A nanobody against a bacterial ArsR-family regulator

Our starting design is a nanobody of 113 residues, modelled with all three CDR loops and part of its framework resting against a bacterial transcriptional regulator of the ArsR family. Every structure and binding effect here comes from computation, not from experiment.

The target sequence: MHPNIEAKAKVFKALGHPSRLAIVEALCDGELCVCDIVPVVGRDISTVSKHLSLLKEAGILQHSKRGTNVYYRLAMDCVPGFLSCLENFLGKRFEEQARAYASNSIKKM

The starting nanobody: DVQLVESGGGLVQPGGSLRLSCAASESIFKKGLMAWYRQGPGEQRELVAVILKKGTAYYADSVKGRFTISRDNAKNMVYLLMSNLRPEDTAVYYCNRNRDQPWGQGTQVTVSS

Predicted complex (target, then binder):
């Protein structure tokens, strides 16, 4: 068994949730305190804290304390590039589906 | 000399609309997300909306579907289009990157019949 595969899977499992992806995407442009991450997720603070802990344990995020606030930031610096790649892929698929509908190819869904 | 200048507030009836503007210094705006916060009477300052450099936006549940945040990176401007306003939206509105940066004066929005 190649141990690198298990480590990679752990990172992907941590990213494989809509709320955790939203957190990670919001942090691509800078750090936010926990109180400001809550509206990004749209959940209660205990749920957000669990997501943040999972992302930190996987090495994707790190935190620091500033006064009374705890700030989170990306530790995995390749995440913005990965998300851009995924967004480009998804955009091409939506365009292909739109062209298929416009040409009366609805059965190709 | 770091500056955040909010404008566009005013008095409006319930159901009305307003568009807020924020002029930010380049050093604040440059490589980051921008956000709108608000503080109602006797309340703590709360996040309303966030917009990433690439334009992706996130909203507090209380304003989803009614508010739209946008940005003009060439002009270092951030906007908040507020529609279907409610009395609960009455607050001073501030723009910023996060809570650690100095705050501007804000712009007052009052929703009252």
């Amino acid at each position: 068994m190649h141990p690198n595969i298990e480590a990679k899977a752990k990172v992907f499992k941590a990213l494989g949730h809509p709320s955790r992806l939203a957190i990670v995407e919001a942090l691509c442009d800078g750090e936010l305190c926990v109180c400001d991450i809550v509206p990004v997720v749209g959940r209660d603070i205990s749920t957000v804290s669990k997501h943040l802990s999972l992302l930190k344990e996987a090495g994707i995020l790190q935190h620091s304390k500033r006064g009374t606030n705890v700030y989170y930031r990306l530790a995995m610096d390749c995440v913005p590039g990965f998300l851009s790649c995924l967004e480009n892929f998804l955009g091409k698929r939506f365009e292909e589906q739109a062209r298929a509908y416009a040409s009366n190819s609805i059965k190709k869904m | 000399d770091v500056q955040l200048v909010e404008s566009g507030g005013g008095l409006v009836q319930p159901g009305g609309s307003l568009r807020l503007s924020c002029a930010a210094s380049e050093s604040i705006f440059k490589k980051g997300l921008m956000a709108w916060y608000r503080q109602g009477p006797g309340e703590q300052r709360e996040l309303v909306a966030v917009i990433l450099k690439k334009g992706t936006a996130y909203y507090a549940d209380s304003v989803k579907g009614r508010f739209t945040i946008s940005r003009d990176n060439a002009k270092n401007m951030v906007y908040l289009l507020m529609s279907n306003l409610r009395p609960e939206d009455t607050a001073v509105y501030y723009c910023n990157r996060n809570r650690d940066q100095p705050w501007g004066q804000g712009t007052q929005v009052t929703v009252s019949s």

Residues are numbered sequentially along each chain, not by an antibody scheme. The nanobody's CDR1 and CDR2 cover a helical stretch of the target around E25 and D29, and its framework residues Y37 and L47 lie against the target's D36. CDR3 also meets D36, then reaches over to R66 and Y71 on the target's strands. This is our first working design, and each variant is built on the best design so far and compared with it.

Variant 1. We begin in CDR3 with R99S. The arginine lies against the target's C35 and D36 and forms a salt bridge with D36. In this binder, R99S is predicted to reduce binding sharply. The model can no longer place the nanobody with confidence. Serine is short and uncharged, so the likely cost is both the charge pairing and the contact along the arginine's long side chain. We keep R99.

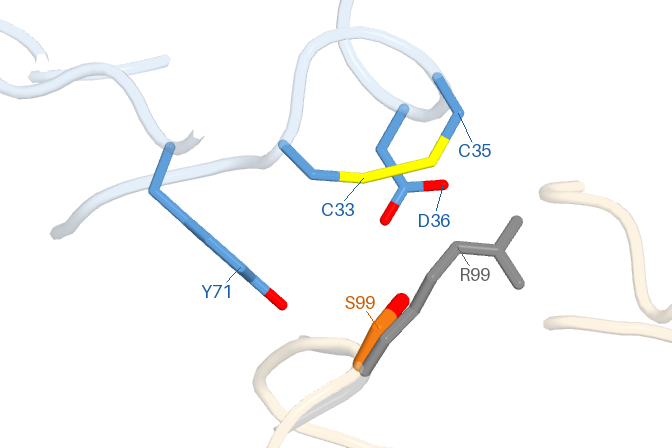
R99S laid onto the earlier pose near the target's C35 and D36, with the old side chain in gray, the new one in orange and target residues in blue. Here and below, any dashes link polar atoms that lie close in one sampled model; the discussion ignores those that don't recur across predictions.

Variant 2. L33Y changes a CDR1 leucine that rests on the target's D29 and L32. For binding to the target, L33Y is predicted to be strongly detrimental. No reliable pose emerges, so there are no new contacts to inspect. Tyrosine adds both a ring and a hydroxyl, and this variant alone cannot say which is the trouble. L33 stays.

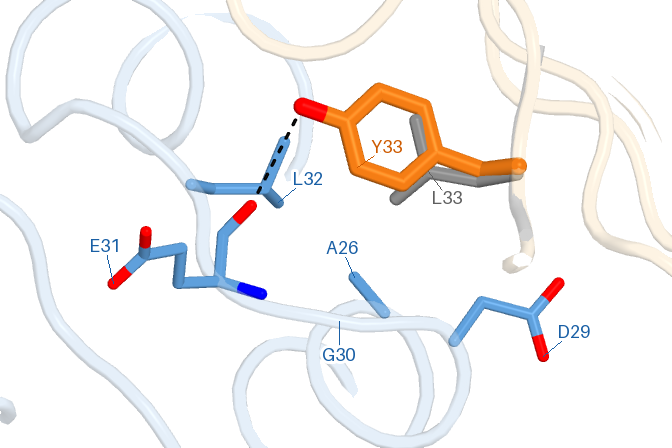
L33Y beside the target's D29, G30 and L32.

Variant 3. Y59E replaces a CDR2 tyrosine that only grazes the target's P39. This change, when placed in the working design, leaves predicted binding about where it was. The glutamate grazes P39 too. The position is probably too peripheral for even a new negative charge to matter, and the change is not carried forward.

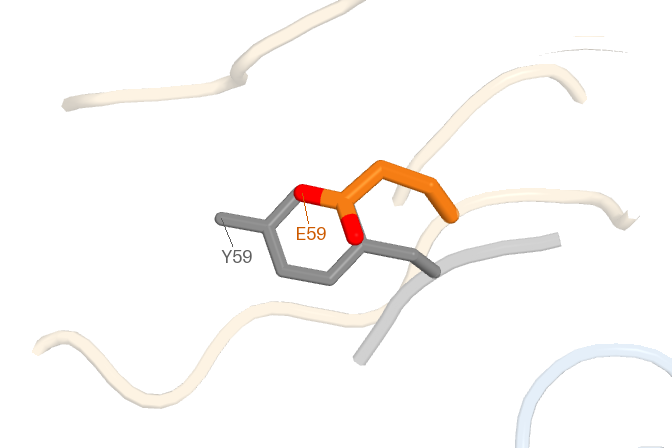
Y59E, with no target residue close enough to be drawn.

Variant 4. Now a pair, L33I/L52K. L33 touches the target's D29 and L32, while L52, in CDR2, lies across the target's E25, A26 and D29. In this binder, the pair is predicted to reduce binding greatly, and the pose becomes uncertain. Isoleucine branches close to the backbone and may fit differently from leucine. Lysine might seem suited to the acidic neighbors, but it puts a charge where a nonpolar side chain sat. We cannot divide the blame, and both leucines remain.

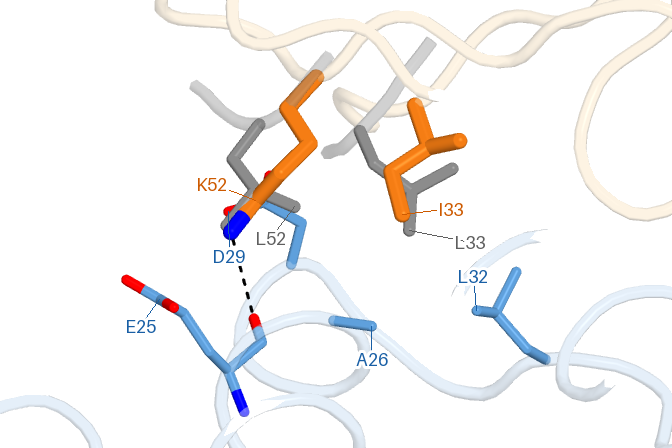
L33I/L52K with the target's E25, A26, D29 and L32.

Variant 5. R99Y puts an aromatic ring in place of the arginine that contacts the target's C35 and pairs with D36. For binding to the target, R99Y is expected to be very detrimental. Again there is no dependable pose. Tyrosine is large and can donate a hydrogen bond, yet it fares like serine, which suggests that bulk cannot stand in for the positive charge. The arginine stays.

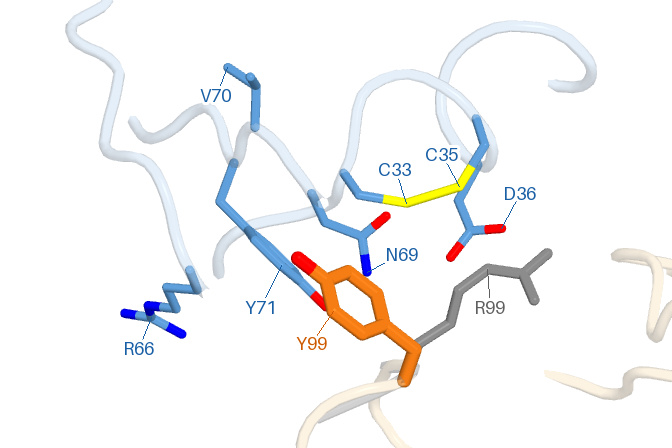
R99Y laid onto the earlier pose, near the target's C35, D36, R66 and Y71.

Variant 6. With L33F we return to the leucine over the target's D29 and L32. L33F, when placed in the working design, leaves modelled binding essentially unchanged. Phenylalanine keeps those contacts and adds the target's G30, while elsewhere the binder's D100 loses its backbone hydrogen bond to the target's Y71. So a ring fits here, and tyrosine's problem is probably its hydroxyl, whether through polarity or extra length. With no net gain, we keep leucine.

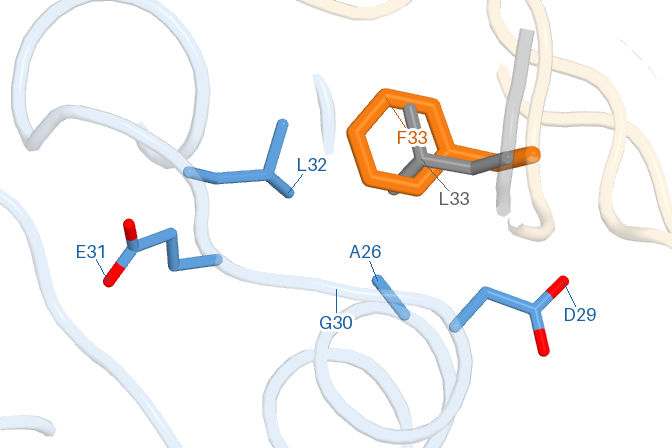
L33F beside the target's D29, G30 and L32.

Variant 7. Next is G32E/L52V. The binder's G32, in CDR1, just brushes the target's D29, and L52 covers the target's E25, A26 and D29. In this binder, the combination is predicted to weaken binding severely, with no trustworthy placement on the target. Glutamate could be repelled by D29 or strain a loop that needs glycine, and valine may be too short to reach the helix. Either change could be responsible, and neither is kept.

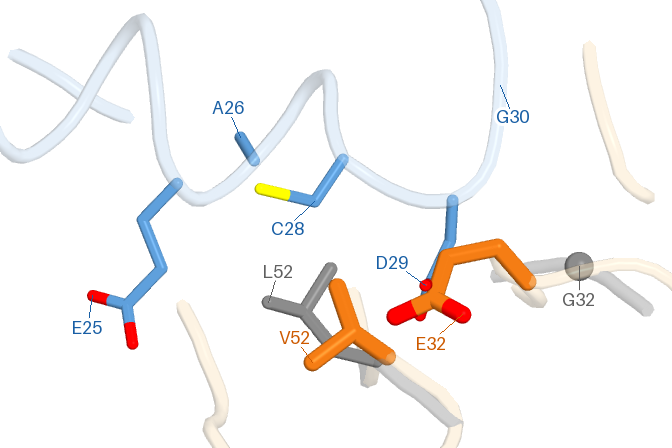
G32E/L52V laid onto the earlier pose, with the target's E25, A26 and D29.

Variant 8. L52A alters that CDR2 leucine on its own, where it meets the target's E25, A26 and D29. For binding to the target, L52A is computed to be highly detrimental. The model finds no convincing pose. A methyl group probably cannot cover the patch around the small A26, so nonpolar bulk appears to matter. This makes position 52 a plausible contributor to both paired losses, without clearing the other changes. L52 stays.

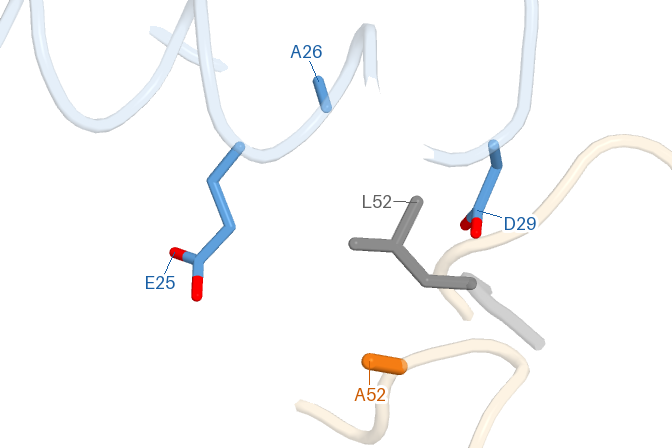
L52A facing the target's E25, A26 and D29.

Variant 9. Y58Q concerns a CDR2 tyrosine that hydrogen-bonds to the target's E25 and leans on V40. Y58Q, when placed in the working design, shifts predicted binding unfavorably. Glutamine still touches V40, but the bond to E25 is gone. So is the aromatic ring, and a flexible amide is probably a poorer partner for valine's nonpolar surface. We keep the tyrosine.

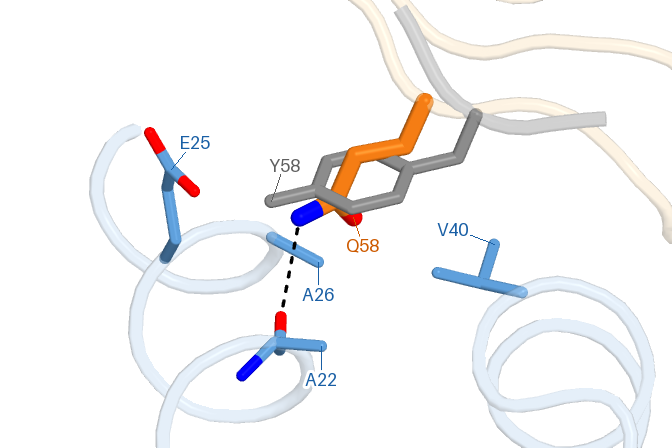
Y58Q among the target's A22, E25, A26 and V40.

Variant 10. N98F changes a CDR3 asparagine that sits against the target's Y71. In this binder, N98F is predicted to reduce binding steeply. We might imagine the rings stacking, but no credible pose results. Phenylalanine may crowd the target's nearby loop at G30 and E31, and its ring cannot make an amide's hydrogen bonds. N98 is retained.

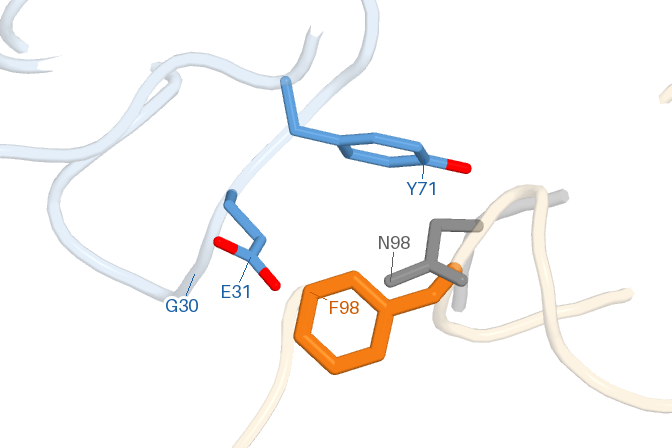
N98F laid onto the earlier pose, near the target's G30, E31 and Y71.

Variant 11. R99N puts an amide in place of the arginine that meets the target's C35 and D36. For binding to the target, R99N is predicted to be severely detrimental, and the placement is again unreliable. Small, aromatic and amide replacements have now all fared alike. None carries a positive charge, so the salt bridge to D36 is the simplest explanation, though arginine's reach may also count. R99 remains.

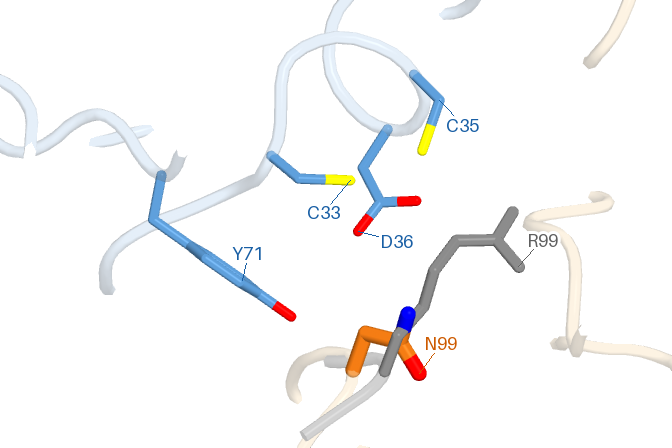
R99N near the target's C33, C35, D36 and Y71.

Variant 12. Next door is D100Y. This aspartate contacts the target's R66 and Y71, with a salt bridge to R66 and a backbone hydrogen bond to Y71. D100Y, when placed in the working design, shifts computed binding very unfavorably. The model settles on no firm pose. Losing the charge that answers R66 is a likely cause, and the ring may also crowd the strands. We keep D100.

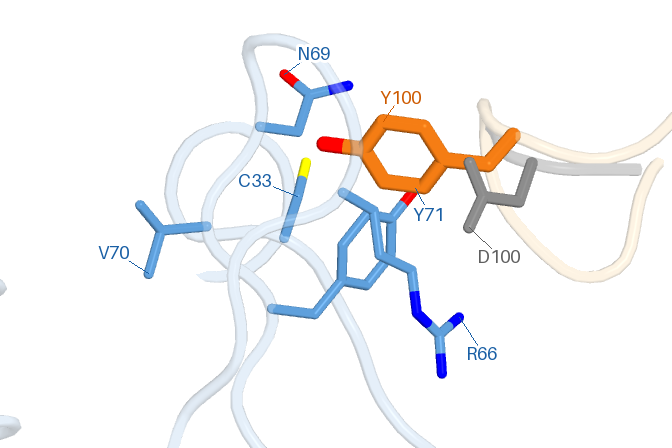
D100Y laid onto the earlier pose, near the target's R66, N69 and Y71.

Variant 13. Y59F removes the hydroxyl from the tyrosine that skims the target's P39. In this binder, Y59F does not appreciably alter predicted binding. Phenylalanine makes the same faint contact. Taken with the glutamate result, this suggests that the target asks little of position 59, which stays as tyrosine.

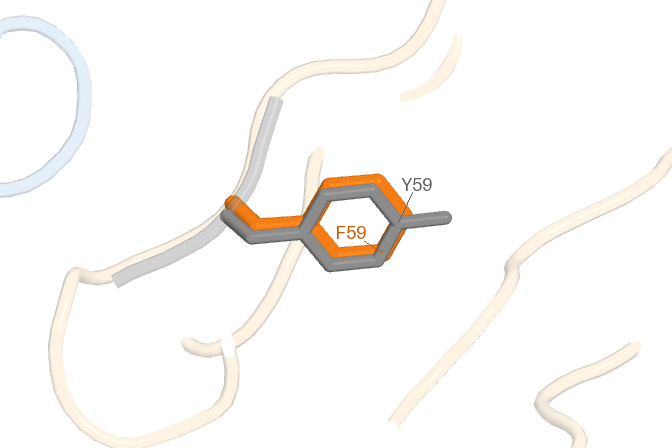
Y59F, with no target residue near enough to appear.

Variant 14. L52F enlarges the leucine lying over the target's E25, A26 and D29. For binding to the target, L52F is predicted to be roughly neutral. The pose shifts, however, and the ring lands on the target's D29, G30 and L32. The binder's K53 loses its backbone hydrogen bond to D29, and K54 its salt bridge to E87. Meanwhile Y58 moves its hydrogen bond to the backbone of E25, and N98 gains hydrogen bonds with the target's E31 and Y71. These gains and losses seem to cancel. A larger nonpolar side chain is tolerated, but we stay with leucine.

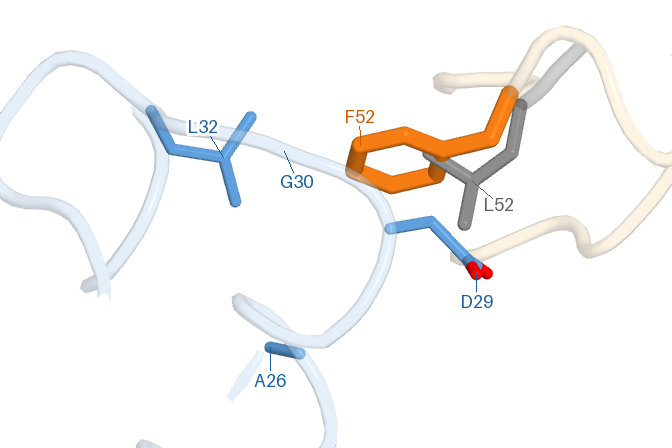
L52F with the target's A26, D29, G30 and L32, the old binder laid onto the new pose.

Variant 15. Y58W/R97H changes CDR2 and CDR3 together. Y58 hydrogen-bonds to the target's E25 and touches V40, and R97 hydrogen-bonds to the backbone of the target's D29. The pair, when placed in the working design, shifts predicted binding favorably. Tryptophan spreads over E25, A26 and V40, whereas histidine makes only glancing contact with D29 and G30. Elsewhere, the binder's K53 settles against D29, and N98 gains a hydrogen bond to the backbone of the target's E31. This variant alone cannot tell us which change helps. Both go forward in the new working design.

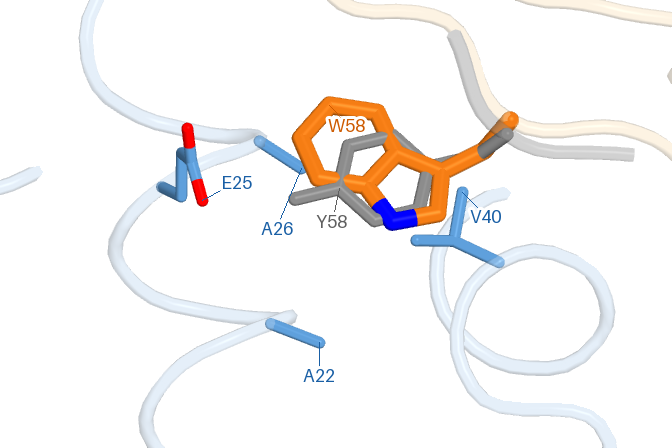
Y58W with the target's A22, E25, A26 and V40.

Variant 16. W58Y restores tyrosine while keeping H97, replacing the tryptophan that covers the target's E25, A26 and V40. In this binder, W58Y is predicted to boost binding. The tyrosine now rests on A22 and V40, without its original hydrogen bond to E25. The binder's K54 gains contact with E25, and K53 gives up its packing against D29. Since tyrosine does well here without that bond, glutamine's weakness more likely reflects the missing ring, while tryptophan may be bulkier than ideal. This becomes the working design.

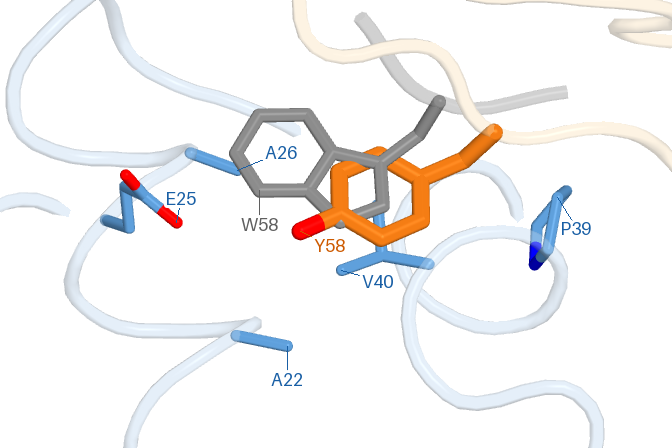
W58Y among the target's A22, E25, A26, P39 and V40.

That variant is the best overall, and its sequence is: DVQLVESGGGLVQPGGSLRLSCAASESIFKKGLMAWYRQGPGEQRELVAVILKKGTAYYADSVKGRFTISRDNAKNMVYLLMSNLRPEDTAVYYCNHNRDQPWGQGTQVTVSS

It differs from the start only by R97H, so that change earns the credit for a large predicted improvement, although the modelled interface is only moderately confident. Histidine's own sparse contacts do not explain the gain. Perhaps the shorter side chain lets neighboring loops settle, since the binder's L33 now makes a backbone-to-backbone hydrogen bond with the target's D29, and N98 keeps its bond to E31.

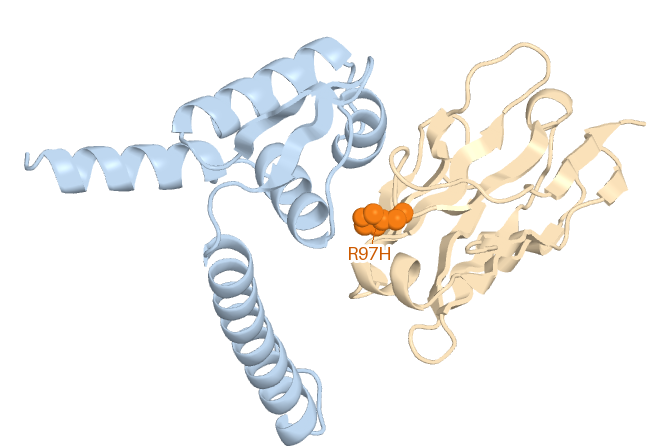
The whole final complex, target in pale blue and binder in pale orange, with H97, the side chain that differs from the start, as orange spheres.

So what does this target want? The predictions favor complementary charges in CDR3: arginine at 99 for the target's D36, and aspartate at 100 for its R66. They favor substantial nonpolar side chains at 33 and 52 around the target's D29, with leucine sufficient and phenylalanine tolerated. At 58 they favor an aromatic ring against the target's V40, tyrosine ahead of tryptophan, and in CDR3 they also prefer histidine to arginine at 97 and asparagine to phenylalanine at 98. The binder's Y37, L47, K53 and K54 support the modelled interface but were never varied, while position 59 appears permissive. The predictions argue against giving up either CDR3 salt bridge, trimming 52 to alanine, putting tyrosine at 33, or removing the ring at 58.